Substitutions in a nanobody against a bacterial DUF2829 domain-containing protein

Target sequence: MKYQVVLRGENFQLMSEGKVKNLGFFTTRWVKAESVEDAEQQAVALIKRDDFLIAMMVDQPTLQPMIYLEEIAVAKWWKRVGGKGYSFWEMEPDAVAK

Starting nanobody, numbered sequentially along the chain: QVQLVETGGGLVQPGGSLRLSCTASGFTFSNSFMYWVRQAPGKGLEWLSEISPSSSFISYADSVKGRFTISRDNAKNTLYLQMNSLQPDDTAVYFCAKARRGVPFYGPPYGYWGQGTQVTVSS

The predicted pose of the binder on its target:
């Protein structure tokens, strides 16, 4: 069964324009899986292997970057798969402390 | 209540091998990413390896790649670390661990850890 998996990233410290920024993101992956749990772990693994994120991460982060499941649903067969990009936002310092 | 209990440590000669086990309870082991971490005397924590719930994603720190193998048996709620070609620098307390929520992109999880098992590599 095909699932649409929305993942939320927090505390991703990326180098942008010569400056370290602490970013959150949302991203979507479409995976064929036998269960919701299988779909989630497959989508997380795709993010962990994403060369874009790996290349942009700072060498010595001061925060633990985390991936959370935000939303998961069975994908509709007629819906075209969207892009695999990231929707970034800059995280507030007080949100990091929690 | 989450519990992680490491066993299998001991004294071994350089070049030797050990297999560590970690028995888990108090959570759904088969749905959790699991980790091995170590702490050498007087040093900070060093992440060693990570394994996904289905074992479809496995990664290692460069310091142990090719010598250590992480594995799991979800039917027994047990995590393993096979350690080969051990050297004195591998002397440490070894911990298994899991994150409280979510999955860390890399590095040691902030969450639940066992008491650890001592591995000593000495002539």
């Amino acid at each position: 069964m095909k699932y649409q998996v929305v993942l939320r990233g927090e505390n991703f410290q990326l180098m942008s324009e010569g400056k370290v920024k602490n970013l959150g993101f949302f991203t979507t992956r479409w995976v064929k899986a036998e269960s919701v749990e299988d779909a989630e772990q497959q989508a997380v693994a795709l993010i962990k292997r994403d060369d874009f994120l790996i290349a942009m991460m700072v060498d010595q982060p001061t925060l633990q970057p985390m991936i959370y499941l935000e939303e998961i649903a069975v994908a509709k067969w007629w819906k075209r798969v969207g892009g695999k990009g990231y929707s970034f936002w800059e995280m507030e310092p007080d949100a990091v402390a929690k | 209540q989450v519990q992680l209990v490491e066993t299998g440590g001991g004294l071994v000669q350089p070049g030797g091998s050990l297999r560590l086990s970690c028995t888990a309870s108090g959570f759904t082991f088969s749905n959790s990413f699991m980790y091995w971490v170590r702490q050498a005397p007087g040093k900070g924590l060093e992440w060693l390896s990570e394994i996904s719930p289905s074992s479809s994603f496995i990664s290692y720190a460069d310091s142990v790649k090719g010598r250590f193998t992480i594995s799991r048996d979800n039917a027994k709620n047990t995590l393993y670390l096979q350690m080969n070609s051990l050297q004195p620098d591998d002397t440490a307390v070894y911990f298994c661990a899991k994150a409280r929520r979510g999955v860390p992109f890399y590095g040691p999880p902030y969450g639940y850890w066992g008491q650890g098992t001592q591995v000593t590599v000495s002539s």

All structures and outcomes here are computed predictions, and none comes from an assay.

1. Is Tyr106Phe predicted to make the nanobody a weaker binder? Result: No, a stronger one. In CDR3, Tyr106 rests against the target's Met57, Pro61 and Pro65. Phe106 keeps the Met57 contact and adds a backbone hydrogen bond to target Gln64. Shedding the hydroxyl may suit this largely nonpolar patch. This variant becomes the reference, the best design so far, on which new variants are built and against which they are judged.

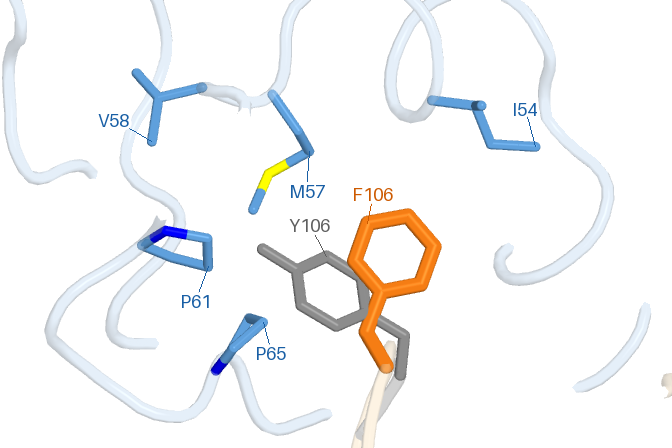
Tyr106Phe near target Met57, Pro61 and Pro65, with the old side chain gray, the new one orange and target residues blue. Only one of the repeated predictions is pictured each time, with dashes for its possible hydrogen bonds; some don't hold up in repeat predictions, and the text doesn't count them.

2. Does the variant with Val103Ser and Pro104Asp gain or lose predicted affinity? Result: It loses a great deal. Val103 contacts target Val44 and pairs backbones with Ile67, while Pro104 lies against Gln64 and Met66 and makes a backbone hydrogen bond to Lys48. The variant has no reliable pose, perhaps because polar side chains cannot replace this packing.

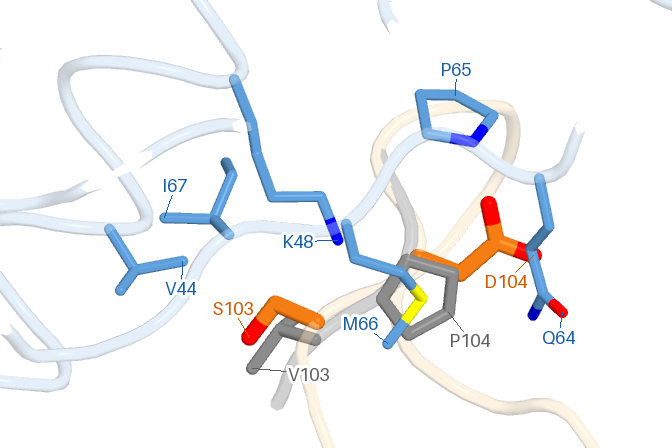
Val103Ser and Pro104Asp beside target Val44, Lys48, Met66 and Ile67.

3. Does Ala99Pro help or hurt predicted binding? Result: It hurts badly. Ala99 has no consistent contact with the target, yet the variant cannot be placed with confidence. Proline restricts the backbone and removes an amide hydrogen, so it may distort the base of CDR3.

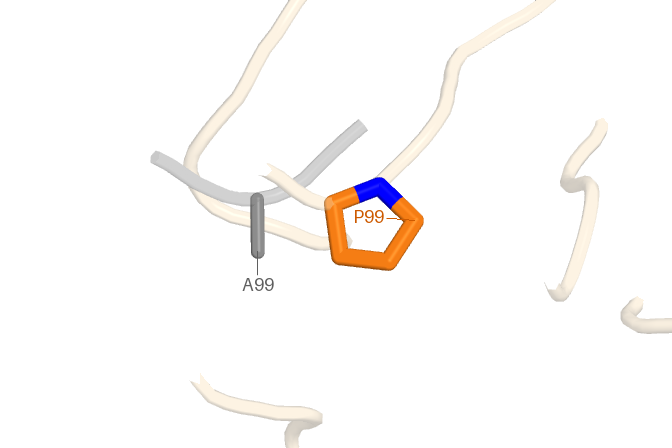
Ala99Pro, with no target residue close enough to show.

4. Is the Pro109Asn variant expected to lose affinity? Result: Yes, by a wide margin. Pro109 makes no steady contact with the target, and the variant's binding position is uncertain. The proline may help shape CDR3 in this reference.

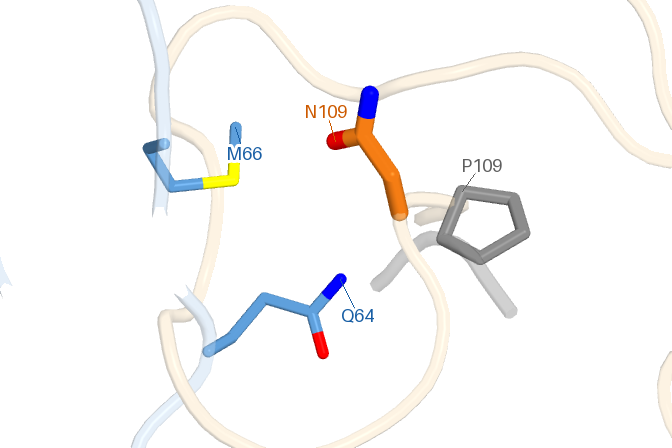
Pro109Asn laid onto the earlier design's pose, near target Gln64 and Met66.

5. How does Phe33Trp with Pro109Asn rate for predicted binding: helpful, harmful or neutral? Result: Helpful. In CDR1, Trp33 keeps the contacts of Phe33 with Val44 and Lys48 on a target helix, and its larger ring also reaches Gln41. Asn109 only grazes target Gln64. Binder Ser52 and Ser56 gain hydrogen bonds to Gln41, while Ser56 lets go of target Arg49 and Tyr110 leaves Gln64. Since Pro109Asn alone does poorly, the tryptophan appears to make the difference. Both substitutions enter the reference.

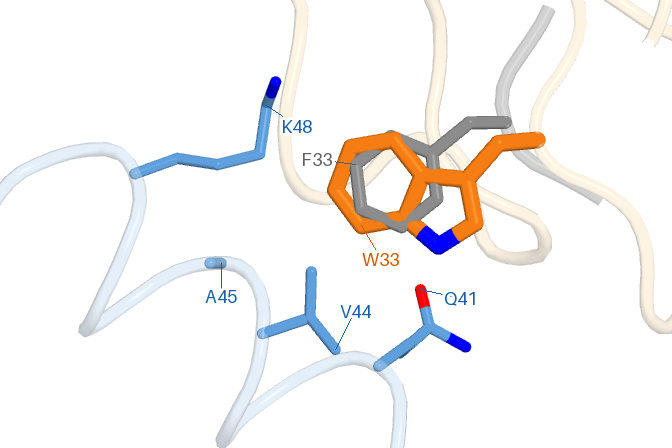
Phe33Trp beside target Gln41, Val44, Ala45 and Lys48.

6. Is Pro104Gln with Pro108Glu predicted to improve on the reference? Result: No, it is a large step backward. Pro104 contacts target Lys48, Gln64 and Met66, whereas Pro108 just brushes Gln64. No dependable pose emerges, possibly because losing both prolines loosens the loop.

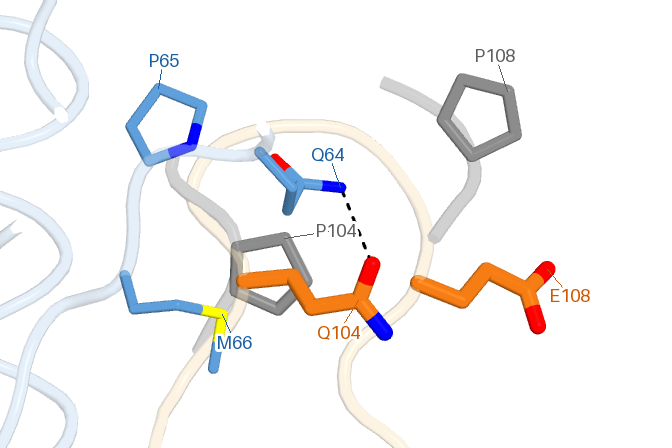
Pro104Gln and Pro108Glu near target Gln64, Pro65 and Met66.

7. Do Glu50Leu and Ser54Gln make the nanobody a weaker binder? Result: Yes, it is predicted to be much weaker. In CDR2, Glu50 forms a salt bridge with target Lys48, and Ser54 hydrogen-bonds to target Gln41. Leucine cannot pair with the charge, and glutamine may be too long for the serine's place. Either could explain why the variant has no convincing placement.

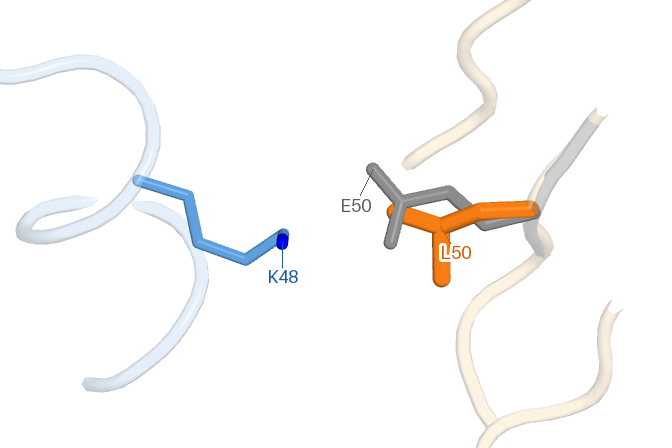
Glu50Leu laid onto the earlier design's pose, beside target Lys48.

8. Does the Ser52Asp variant gain or lose computed affinity? Result: It loses heavily. Ser52 sits against target Gln41 and hydrogen-bonds to it. Aspartate is larger, charged and unable to donate a side-chain hydrogen bond, which may be why no reliable complex is predicted.

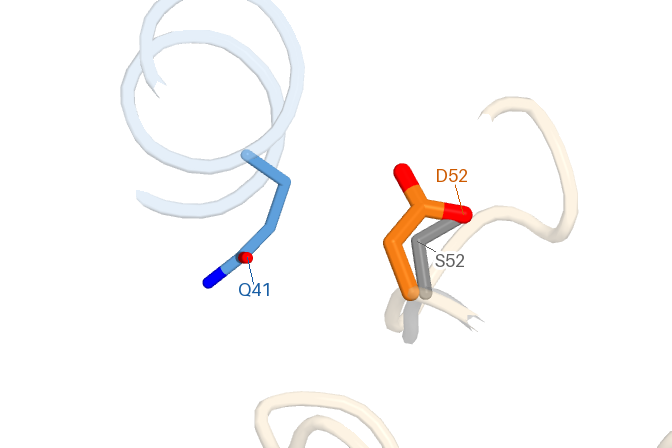
Ser52Asp beside target Gln41.

9. Do Arg101Val and Val103Phe help or hurt modelled binding? Result: They hurt. Arg101 lies against target Tyr68, whereas the shorter Val101 scarcely reaches it or Met66. Phe103 retains target Val44 and Ile67 and adds Glu40, but the nanobody shifts. Binder Ser52 and Pro53 now meet target Glu37, while Trp33 leaves Val44 and Lys48 and the Glu50 salt bridge breaks. The new contacts apparently do not repay these losses.

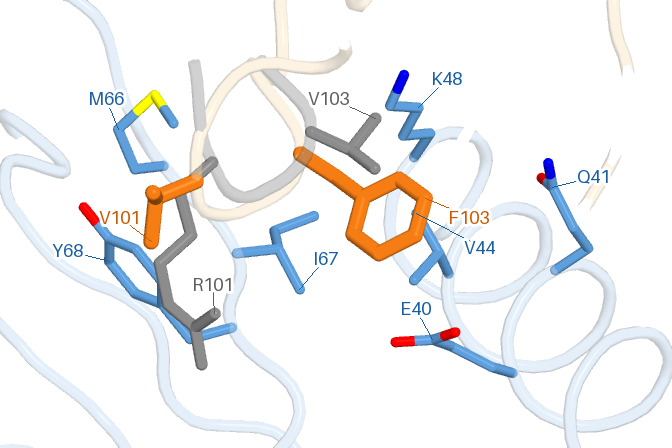
Arg101Val and Val103Phe among target Glu40, Val44, Met66, Ile67 and Tyr68.

10. Does the variant with Arg100Lys and Tyr110Phe lose affinity? Result: No, it is predicted to gain. Neither position touches the target consistently, before or after, although binder Asn109 gains a backbone hydrogen bond to target Gln64. These conservative substitutions may act indirectly through the shape of CDR3. Their effects cannot be separated, and both join the reference.

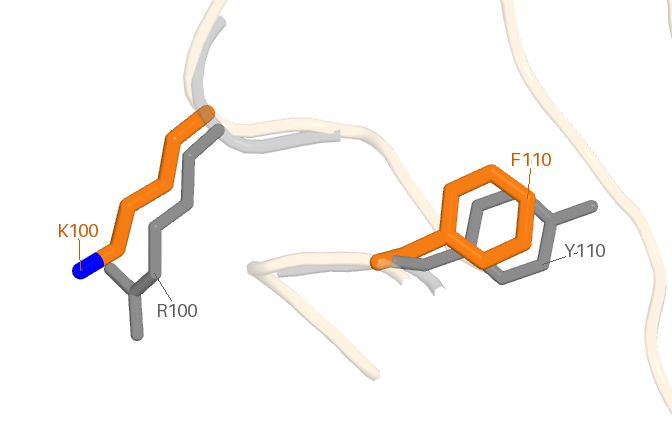
Arg100Lys and Tyr110Phe, with no target residue near enough to draw.

11. Is Asn31Ser predicted to make the nanobody a weaker binder? Result: Yes, weaker. Asn31 in CDR1 rests on target Glu37, which the serine hardly reaches, and binder Pro104 also loses its contact with target Gln64. The extra length of asparagine seems useful here.

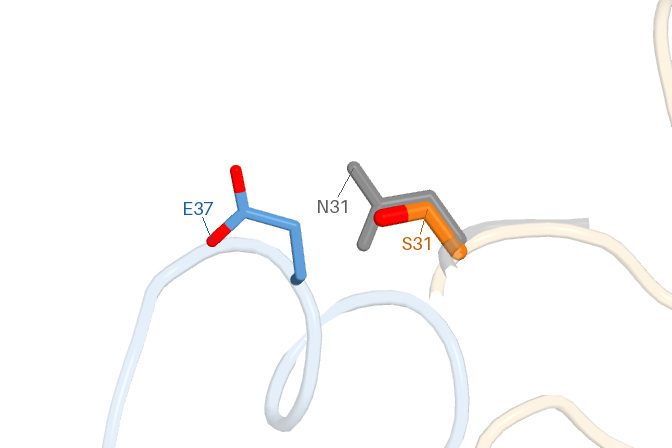
Asn31Ser beside target Glu37.

12. Does the variant with Gly102Ile and Phe105Leu gain or lose predicted affinity? Result: It loses sharply. Gly102 skims the target strand from Met66 to Tyr68. Phe105 nestles among target Phe12, Ile47, Lys48, Leu53 and Pro65, with backbone hydrogen bonds to Lys48 and Pro65. The variant's pose is uncertain: leucine may underfill this mostly hydrophobic pocket, or isoleucine may crowd the strand.

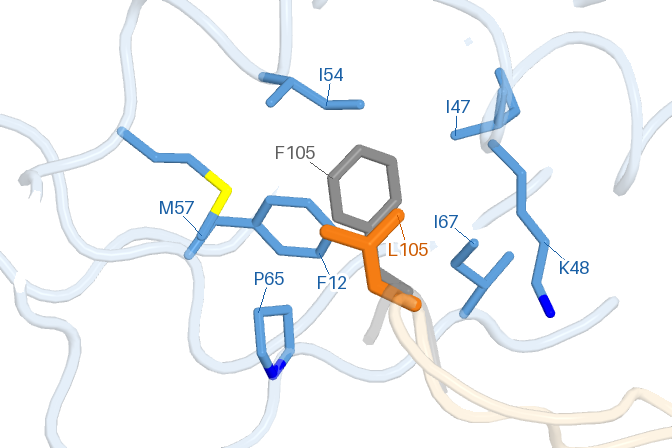
Phe105Leu among target Phe12, Ile47, Lys48 and Pro65.

13. Do Phe106Trp and Gly107Thr help or hurt predicted binding? Result: They hurt greatly. In this reference Phe106 covers target Met57, Pro61 and Pro65, and Gly107 lightly touches Gln64. Both replacements add bulk, and threonine also limits backbone freedom, which could explain the lack of a trustworthy pose.

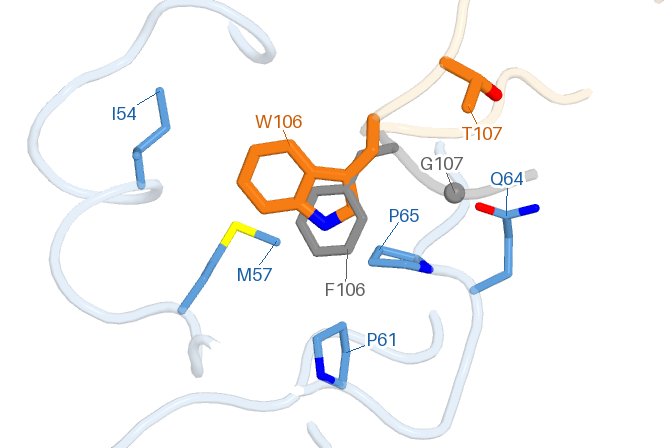
Phe106Trp and Gly107Thr near target Met57, Pro61, Gln64 and Pro65.

14. Is the Val103Ile variant expected to lose affinity? Result: Yes, a great deal. Ile103 keeps the valine's contact with target Val44 and its backbone pairing with Ile67. Elsewhere, binder Trp33 loses target Ala45 and Pro104 loses Gln64, while Phe106 gains a backbone hydrogen bond to Gln64. Space may be tight, but these modest changes do not explain so large a drop.

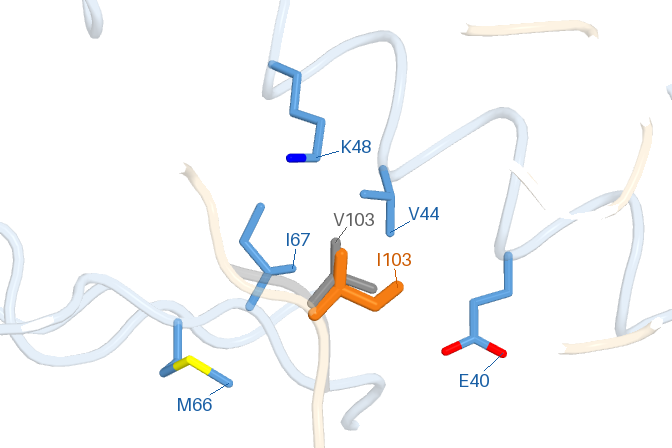
Val103Ile near target Glu40, Val44 and Ile67.

15. How does Glu50Thr with Phe105Gly rate for predicted binding: helpful, harmful or neutral? Result: Very harmful. Threonine cannot form the salt bridge to target Lys48, and glycine leaves nothing to fill the pocket by target Phe12 and Ile47. Either loss could account for the variant having no well-defined position.

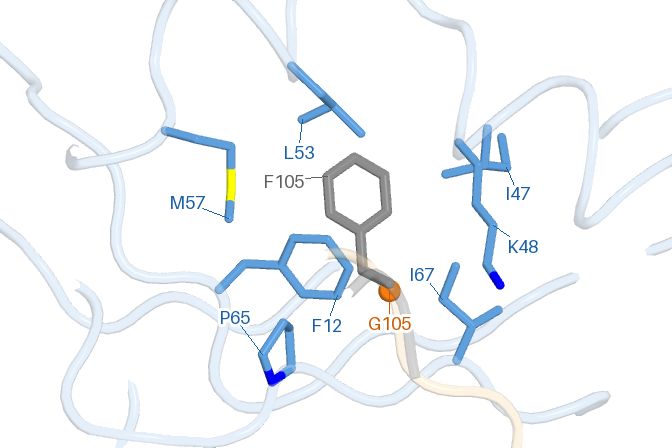
Phe105Gly among target Phe12, Ile47, Lys48, Leu53 and Pro65.

16. Is Ser52Tyr with Ser54Gln predicted to improve on the reference? Result: No, it falls far behind. Both serines hydrogen-bond to target Gln41, and the variant cannot be placed reliably. Longer side chains may keep CDR2 from approaching the helix closely.

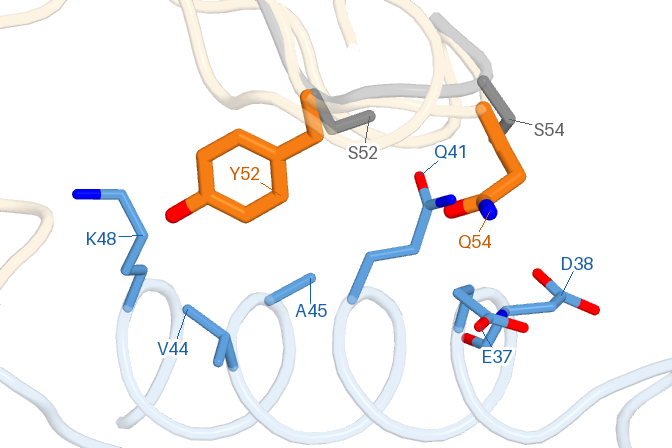
Ser52Tyr and Ser54Gln laid onto the earlier design's pose, near target Glu37, Asp38, Gln41 and Ala45.

17. Does Asn109Ser make the nanobody a weaker binder? Result: Yes, predicted binding is far weaker. Asn109 makes a backbone hydrogen bond to target Gln64, whereas Ser109 bonds to target Lys48 instead, and binder Ser56 loses its bond to Gln41. The exchange may disturb the arrangement around Lys48, so a new hydrogen bond need not be a gain.

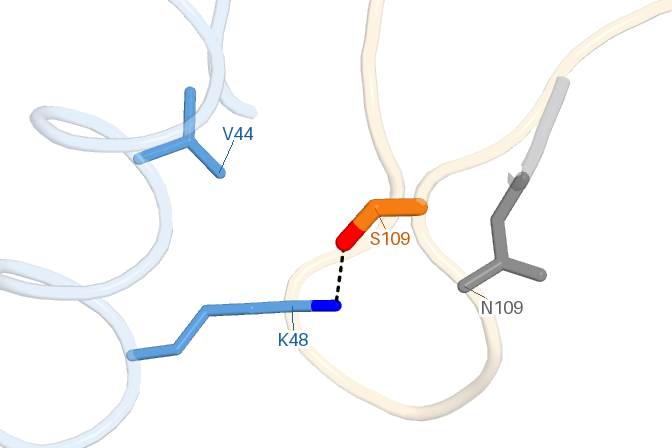
Asn109Ser with the old binder laid onto the new pose, near target Val44 and Lys48.

18. Does the Val103Phe variant gain or lose computed affinity? Result: It loses heavily. Phe103 keeps target Val44 and Ile67 and extends to Glu40 and Gln41, but the nanobody moves. Binder Asn31 and Ser32 pick up target Ser35 and Glu37, respectively, while Trp33 comes away from Val44, Ala45 and Lys48. This suggests that the bulky ring also causes the shift in variant 9.

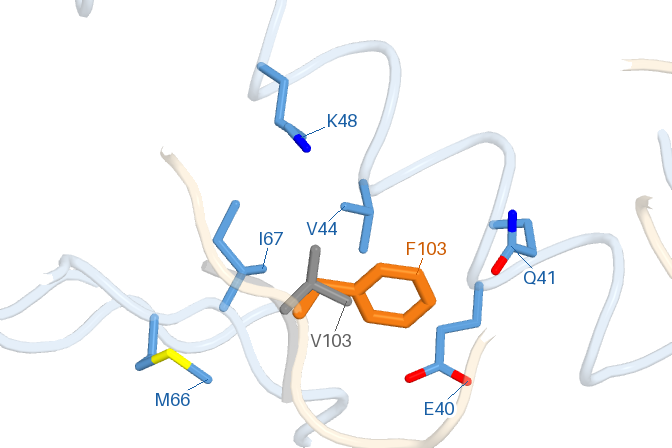
Val103Phe near target Glu40, Gln41, Val44 and Ile67.

19. Do Gly102Ser and Phe106Tyr help or hurt modelled binding? Result: They hurt severely. Serine adds a side chain beside the target's Met66 to Tyr68 strand, tyrosine returns a hydroxyl to the Met57 patch, and no credible pose results. The starting design forms a modelled interface with Tyr106, so suspicion falls on Gly102Ser, though it is never tested alone.

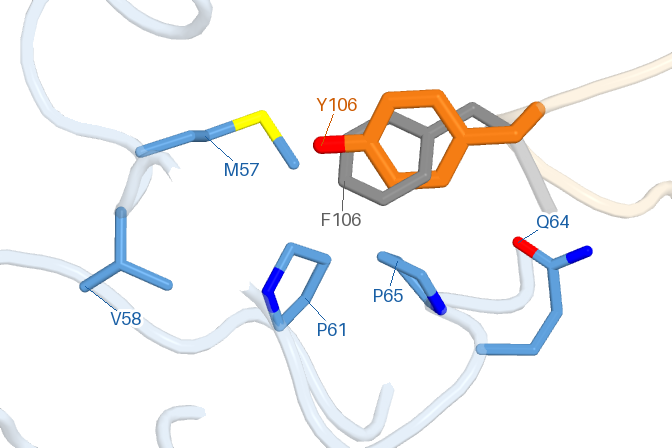
Phe106Tyr near target Met57, Pro61 and Pro65.

The best design overall is variant 10, which carries Phe33Trp, Arg100Lys, Tyr106Phe, Pro109Asn and Tyr110Phe. It is predicted to bind far better than the starting nanobody, and its interface is modelled with confidence.

Final sequence: QVQLVETGGGLVQPGGSLRLSCTASGFTFSNSWMYWVRQAPGKGLEWLSEISPSSSFISYADSVKGRFTISRDNAKNTLYLQMNSLQPDDTAVYFCAKAKRGVPFFGPNFGYWGQGTQVTVSS

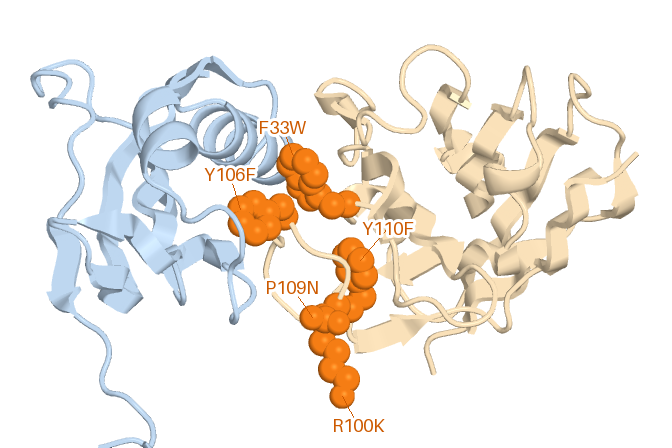
The final complex, with the target pale blue, the binder pale orange and the side chains that differ from the start as orange spheres.

Along the target helix from Glu37 to Arg49, the predictions favor aromatic packing combined with short polar side chains. Binder Trp33 and Phe57 together cover target Val44, Ala45, Lys48 and Arg49. Serines at binder positions 52, 54 and 56 hydrogen-bond to target Gln41, the acidic Glu50 pairs with Lys48, and Asn31 reaches Glu37.

In CDR3, they favor a compact valine at 103, its backbone paired with target Ile67, followed by Pro104 and by Phe105 in the hydrophobic pocket. Phenylalanine is preferred to tyrosine at 106, against target Met57. Binder Arg101 supplies a long side chain against target Tyr68, and asparagine does better than serine at 109, near target Gln64.

The predictions argue against larger residues at binder position 103, aspartate at 52, serine at 31 and proline at 99. Variants that replace Glu50, Ser54, Gly102, Pro104, Phe105, Gly107 or Pro108 also fare badly. Each of those is changed only alongside another residue, so keeping them is prudent, although their individual importance is not established.